# Changing a nanobody against an aminomethyltransferase folate-binding domain

The target is an aminomethyltransferase folate-binding domain-containing protein from Rhodanobacteraceae.

Target sequence: MSPTAPTLPAETLVIEGPDAAQFMHGQFTSPVLALSVGSWQFSAWLDATGRVRALFHLARLADQRWVLLLRGGQAGDLKNELSRFVFRARVELLVQPVGLLTAGPAMALHATEEAEGILHVGCGDHSIVIAAEAPGDDLRAMQIREGWPWLPAGAIGQYNAASLGLHHLGAVALDKGCYPGQEIVARLHYRGGNKRRLCRVMLSQAVAPDTRLKRVGDGAELHLLDAVGGDSGVTGLAVAHEDWLIASQDSHDALLTCGARARIVESWGE

Starting nanobody, numbered sequentially along its chain: QVQLVESGGGLVQAGGSLRLSCAASGSIPSNGIMGWYRQAPGKQRELVAAISSKGTTKYADSVKGRFTLSRDNAKNTVYLQMNSLKPEDTAVYYCNVWGFTLYWGQGTQVTVSS

Folding the sequences together gives this model.
Amino acid sequence: MSPTAPTLPAETLVIEGPDAAQFMHGQFTSPVLALSVGSWQFSAWLDATGRVRALFHLARLADQRWVLLLRGGQAGDLKNELSRFVFRARVELLVQPVGLLTAGPAMALHATEEAEGILHVGCGDHSIVIAAEAPGDDLRAMQIREGWPWLPAGAIGQYNAASLGLHHLGAVALDKGCYPGQEIVARLHYRGGNKRRLCRVMLSQAVAPDTRLKRVGDGAELHLLDAVGGDSGVTGLAVAHEDWLIASQDSHDALLTCGARARIVESWGE
Amino acid sequence: QVQLVESGGGLVQAGGSLRLSCAASGSIPSNGIMGWYRQAPGKQRELVAAISSKGTTKYADSVKGRFTLSRDNAKNTVYLQMNSLKPEDTAVYYCNVWGFTLYWGQGTQVTVSS
Repeated sequence: MSPTAPTLPAETLVIEGPDAAQFMHGQFTSPVLALSVGSWQFSAWLDATGRVRALFHLARLADQRWVLLLRGGQAGDLKNELSRFVFRARVELLVQPVGLLTAGPAMALHATEEAEGILHVGCGDHSIVIAAEAPGDDLRAMQIREGWPWLPAGAIGQYNAASLGLHHLGAVALDKGCYPGQEIVARLHYRGGNKRRLCRVMLSQAVAPDTRLKRVGDGAELHLLDAVGGDSGVTGLAVAHEDWLIASQDSHDALLTCGARARIVESWGE
Repeated sequence: QVQLVESGGGLVQAGGSLRLSCAASGSIPSNGIMGWYRQAPGKQRELVAAISSKGTTKYADSVKGRFTLSRDNAKNTVYLQMNSLKPEDTAVYYCNVWGFTLYWGQGTQVTVSS
């Protein structure tokens, strides 16, 4: 067992029924109606102010059956919040039993299949495998390298789509019709002004996910979303204030108020 | 194809007990989770309890400590022992074999009178 690679529980929600596609298309940020059976897309659910309430893989397994694999948060909470918008739609929302997430063999990006109670989510050079009893492999390192965040509790409802790198994921469409928060998404896309970006970071020592970190000197914030440990520190994804991205003549690690050193390795959202 | 047959529902007084059973037949997924959902009038179906092929269980908070799910793998049958029943447990109880393809039984009515 890796000392810093906890098992990721799978939080999944089935959405099923004759109105499922239309319901989700009106609520989620991605072009749901364009998704084929056997395919998945990143998608999100925003509040009216454009903050991300949920980030997930949206997989279409059959004409009227869809699965959301949440990237953070609880499927029960999502079901409860979404249910208030169902109204008269002929759709059922079903929380599935929690399984374990593991890394699997290479599978084409955006491909998905279910076999023998196992869901496979294609990620290109690897896959996400959800099974009740499969051994856990270290999925987080591969996902961090791709810039694919898992949202801790402190990040849910706190950031707009751009700050969490949702455009990098292809999770957000502007040419699909209305959804909650779209006005804010469009404004930031066309006008800019986003103060935060998703970054891959290296930290000199272990820091718990969901920790808000500050740079010594100017107090620039770094919110660690997810991390995996190495022998001498951690690699993770963080939401960084834009001040972290100002060009520097020195490639030295920055000192944080907690005593750790941090370096931005890669950023998304340019 | 999976076929599911529920039995054991009925009318019971509050504080009473019932035992539901569900026999599954057909091509049951090798990693399939069996369990129970319930649906009260005017509500969406909700997960009650689930059990893996290796006996790992999960219960909804509302039934934890009162309901016990067990599984006989040789018979592909699950049993839901429901104790200390409350009127809010009144619902149609559906057996399910979970994979991301869902298989449902016809349901069995449980009515708990106050």

All structures and effects on binding described here are computed predictions, not measurements.

Step 1. Imagine a binder that differs from the starting design only by p.Lys58Gln, in CDR2. How does its predicted affinity compare? Result: it is higher, and this variant becomes the current lead. Lys58 only grazes the target's loop residues Pro97 and Val98, whereas Gln58 rests against both and hydrogen bonds to the Val98 backbone. A neutral amide suits an exposed backbone, and this gain seems to outweigh a few contacts lost by the binder's Arg45 and Phe100.

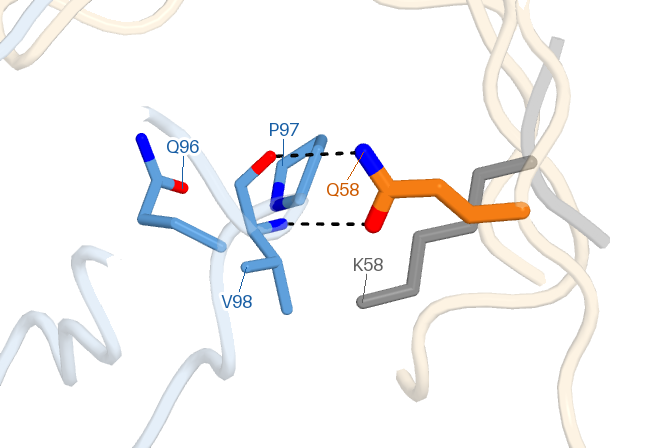
The p.Lys58Gln change, with the old side chain in gray, the new one in orange and target residues Gln96, Pro97 and Val98 in blue. Each close-up shows one of several predicted models, with close polar atoms joined by dashes; the text counts only contacts that most of the models share.

Step 2. How does p.Gln58Ile compare with the current lead in predicted affinity? Result: it falls far short, and Gln58 stays. Isoleucine's side chain cannot make glutamine's hydrogen bond to the target's Val98, which may explain the drop. The variant has no reliable modelled pose, so its contacts cannot be examined.

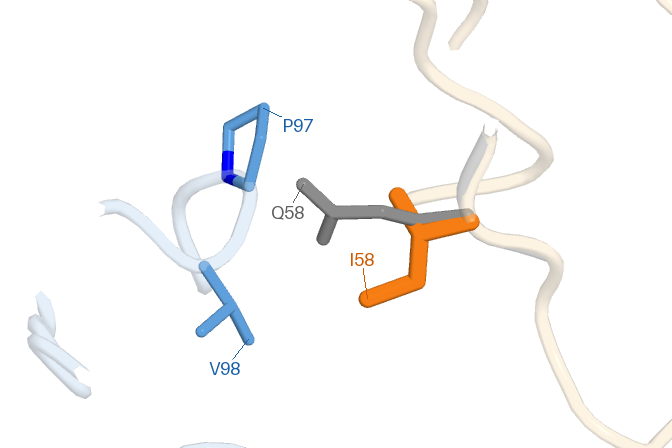
The p.Gln58Ile variant laid onto the earlier pose, beside target Pro97 and Val98.

Step 3. Does p.Phe100Ser, in CDR3, weaken the predicted interaction? Result: yes, greatly, and Phe100 stays. The ring sits among the target's Thr12, Leu61, Val67, Gln96, Glu114 and Leu119, mostly strand residues, while serine merely brushes Gly117. A small polar side chain probably leaves this partly hydrophobic pocket unfilled.

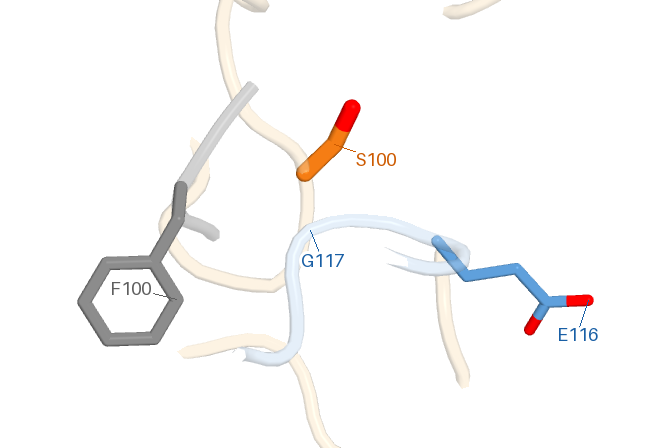
The p.Phe100Ser change near target Glu116 and Gly117, with the old binder laid onto the new pose.

Step 4. Does p.Gly99Met, in CDR3, represent an improvement in predicted binding? Result: yes, a large one, and it joins Gln58 in the current lead. Gly99 offers only a backbone hydrogen bond to the target's Gln96; methionine instead lays a flexible, nonpolar side chain against target Pro97. The binder's Phe100 takes over bonding to Gln96 and gains contact with target Gly117 and Ile130. The benefit may come both from added packing and from a better-seated loop, since methionine restricts the backbone more than glycine.

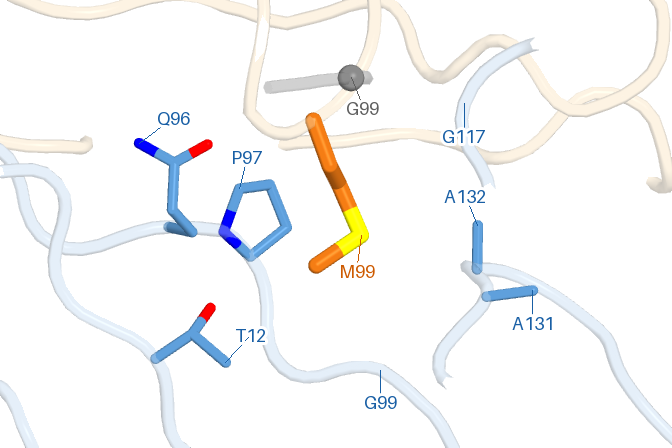
The p.Gly99Met change with nearby target residues, including Gln96, Pro97 and Gly117.

Step 5. Does p.Gln58Arg improve predicted binding? Result: no, it makes it much worse and is dropped. Arginine still meets the target's Val98 but loses the hydrogen bond and the Pro97 contact. Elsewhere, the binder's Ser52, Met99 and Phe100 lose contacts with target Glu133, Pro97 and Gln96, respectively. Like the original lysine, a long, positively charged side chain seems poorly matched to this uncharged stretch.

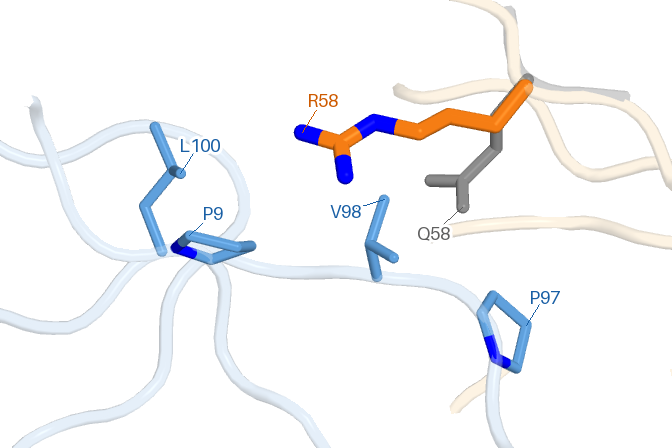
The p.Gln58Arg change beside target Pro9, Pro97, Val98 and Leu100.

Step 6. Might p.Phe100Arg make this a weaker binder in the prediction? Result: yes, far weaker, so the current lead stands. Phenylalanine lies against the target's Val67, Leu119 and Ile130, where a buried charge would probably be costly even with Glu114 nearby. No dependable pose emerges for the variant to confirm this.

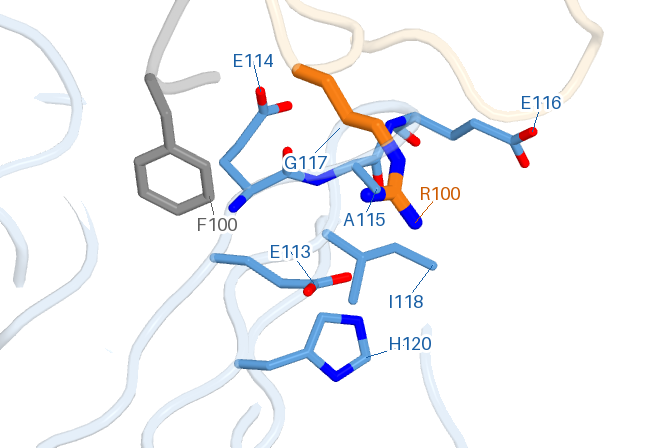
The p.Phe100Arg variant laid onto the earlier pose, near target Glu114, Glu116, Gly117 and Ile118.

Step 7. Imagine the current lead altered only by p.Phe100Leu. How does its predicted affinity compare? Result: it is lower, and the change is discarded. Leucine gives up the ring's contacts with the target's Thr12, Val67, Leu119 and Ile130, lying instead by Glu116 and Gly117 with its backbone bonded to Glu114. The binder's Trp98 picks up Gln96, Pro97 and Ile130 on the target, perhaps softening the loss. Hydrophobicity alone appears insufficient without the ring's size and shape.

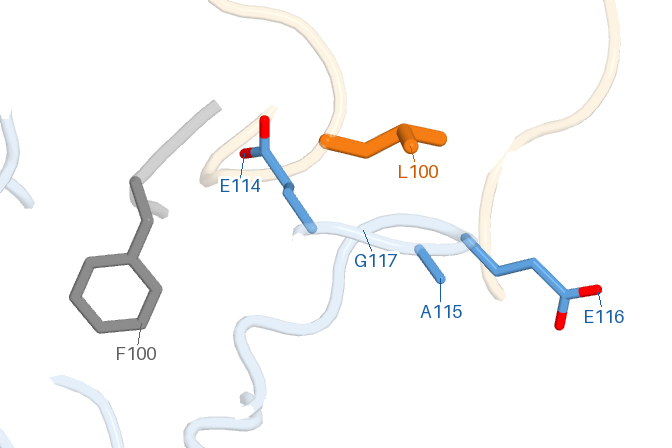
The p.Phe100Leu change near target Glu114 to Gly117, with the old binder laid onto the new pose.

Step 8. How does p.Leu102Ile, in CDR3, compare with the current lead in predicted affinity? Result: it matches closely, and Leu102 is kept. Both isomers rest on the target's strand residue Leu94, so this hydrophobic contact seems indifferent to where the side chain branches.

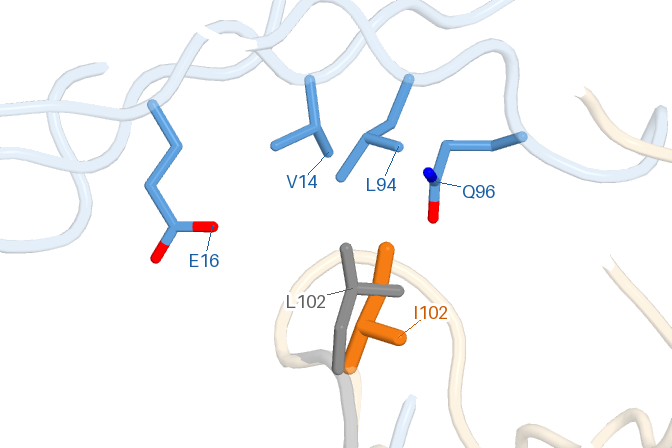
The p.Leu102Ile change beside target Val14, Glu16, Leu94 and Gln96.

Step 9. Does p.Lys54Asp, in CDR2, weaken the predicted interaction? Result: no, it is essentially unaffected, and Lys54 remains. Lysine lies against the target's loop residue Glu133 and bonds to it through the backbone, whereas aspartate brings a like charge close. That should be unfavorable, but the binder's Ser53 gains a hydrogen bond to Glu133 and its Met99 reaches target Gly99, which may compensate.

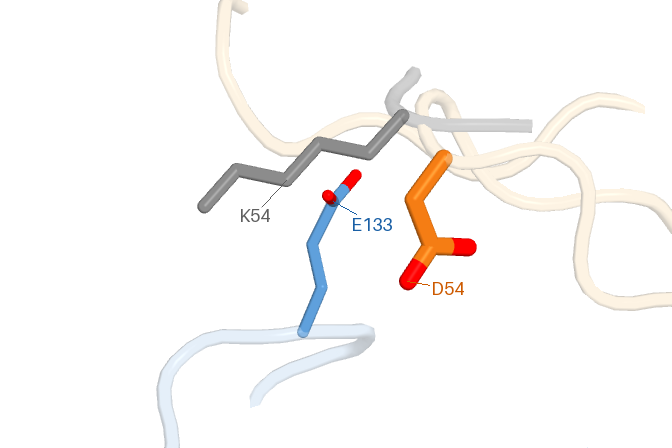
The p.Lys54Asp change beside target Glu133.

Step 10. Do p.Thr56Ile and p.Gln58Asn together, both in CDR2, represent an improvement in predicted binding? Result: no, a large regression, and neither is kept. Thr56 only skims the target's Glu133, and isoleucine finds no steady partner. Asparagine keeps the amide but is one carbon shorter than glutamine; it hardly reaches target Pro97 and Val98 and loses the hydrogen bond. Insufficient reach is a plausible cause, though the effects of the two changes cannot be separated.

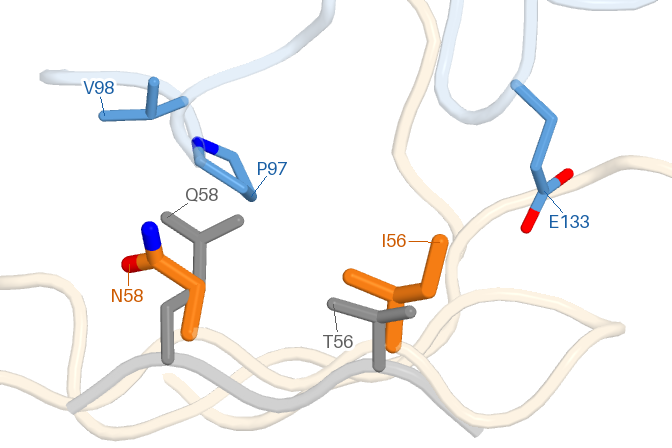
The p.Thr56Ile and p.Gln58Asn changes with target Pro97, Val98 and Glu133.

Step 11. Does p.Thr101Phe, in CDR3, improve predicted binding? Result: no, it makes it worse, and Thr101 stays. Threonine hydrogen bonds to the target's Glu114, while phenylalanine only leans on Arg65 and Glu114. The binder's neighboring Met99 and Phe100 also lose contacts. These charged strand residues seem better served by a small hydroxyl-bearing side chain than by a bulky ring.

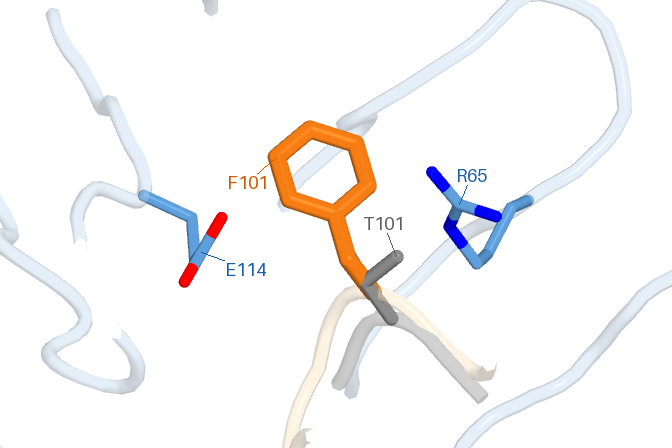
The p.Thr101Phe change beside target Arg65 and Glu114.

Step 12. Might p.Ser52Thr in CDR2, together with p.Trp98Gly in CDR3, make this a weaker binder in the prediction? Result: not weaker but stronger, and both changes enter the current lead. Threonine preserves serine's hydrogen bond and packing with the target's Glu133. Trp98 lies against target Glu116, whereas glycine only just meets Gln96. In CDR1, the binder's Ser30 and Asn31 gain hydrogen bonds to Glu116, although its Phe100 loses the one to target Gln96. Removing the large ring may let CDR1 approach, but neither change is tested alone, so the credit belongs to the pair.

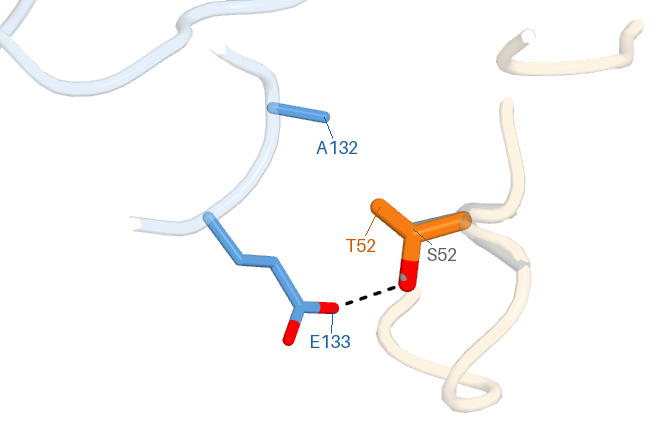
The p.Ser52Thr change beside target Ala132 and Glu133.

Step 13. Imagine the current lead altered only by p.Gln58Phe. How does its predicted affinity compare? Result: it is far lower, and Gln58 stays. The ring touches the target's Val98 but loses Pro97 and cannot supply the hydrogen bond. Despite some new contacts elsewhere, the binder's Ile33 and Ala50 also leave Pro97, and its Tyr37 stops bonding to target Gln96. The bulk seems to unsettle the hold on this whole loop.

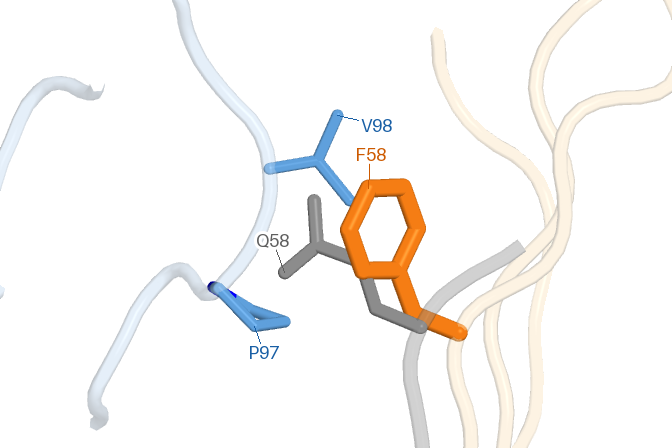
The p.Gln58Phe change beside target Pro97 and Val98.

Step 14. How does p.Phe100Pro compare with the current lead in predicted affinity? Result: it falls far short and is set aside. Proline touches the target's Val67, Gln96, Glu114 and Leu119, but loses Thr12, Gly117, Ile118, Ile130 and the backbone hydrogen bond to Arg65. The binder's Ser30 and Asn31 also lose bonds to target Glu116. The small, rigid ring probably underfills the pocket and reshapes CDR3, and new backbone bonds from the binder's Arg45 and Met99 apparently cannot compensate.

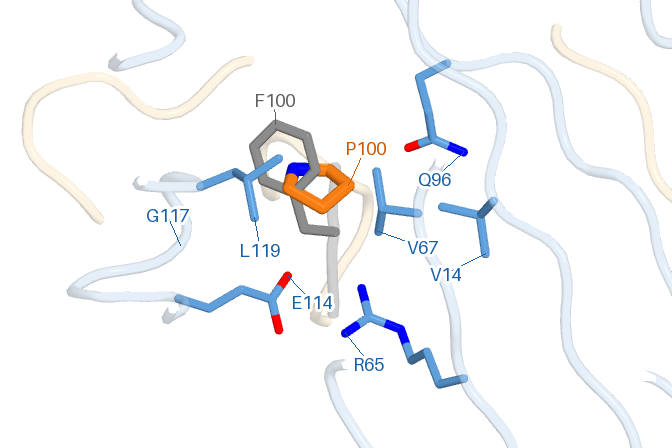
The p.Phe100Pro change among target residues including Arg65, Val67, Gln96, Glu114 and Leu119.

The best design overall comes from step 12 and carries p.Ser52Thr, p.Lys58Gln, p.Trp98Gly and p.Gly99Met. It is predicted to bind far better than the starting design, and its interface is modelled with confidence.

Final sequence: QVQLVESGGGLVQAGGSLRLSCAASGSIPSNGIMGWYRQAPGKQRELVAAITSKGTTQYADSVKGRFTLSRDNAKNTVYLQMNSLKPEDTAVYYCNVGMFTLYWGQGTQVTVSS

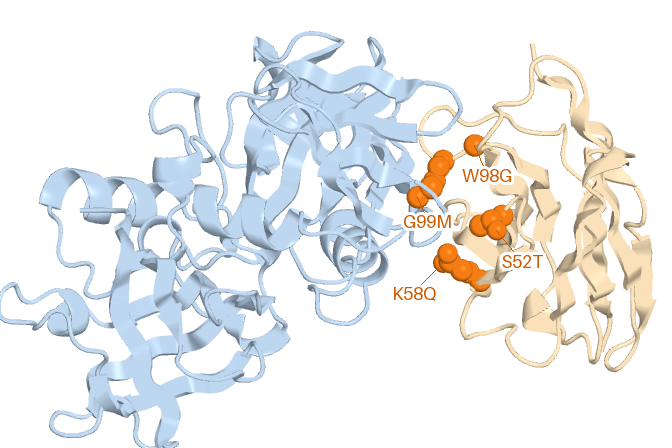
The whole final complex, with the target pale blue, the binder pale orange and side chains that differ from the start as orange spheres.

For this target, the predictions most clearly favor two binder residues. Phe100 fills the pocket around target Val67, Leu119 and Ile130, where smaller or charged replacements fare worse. Gln58 has the length and neutral amide to bond to the target's Val98 backbone, which charged or purely hydrophobic side chains fail to do. They also favor methionine over glycine at binder position 99, against the target's Gln96–Pro97 loop, threonine over a bulky ring at 101, facing target Arg65 and Glu114, and Thr52 combined with Gly98.

The modelled interface further rests on the binder's Ser30 and Asn31 bonding to target Glu116, and on its framework residues Tyr37, Gln44, Arg45 and Trp104 along target Val91 to Gln96, though none of these is varied. Binder position 54 tolerates lysine or aspartate, and 102 leucine or isoleucine. The predictions argue against giving up the ring at 100, the glutamine hydrogen bond at 58 or the hydroxyl at 101.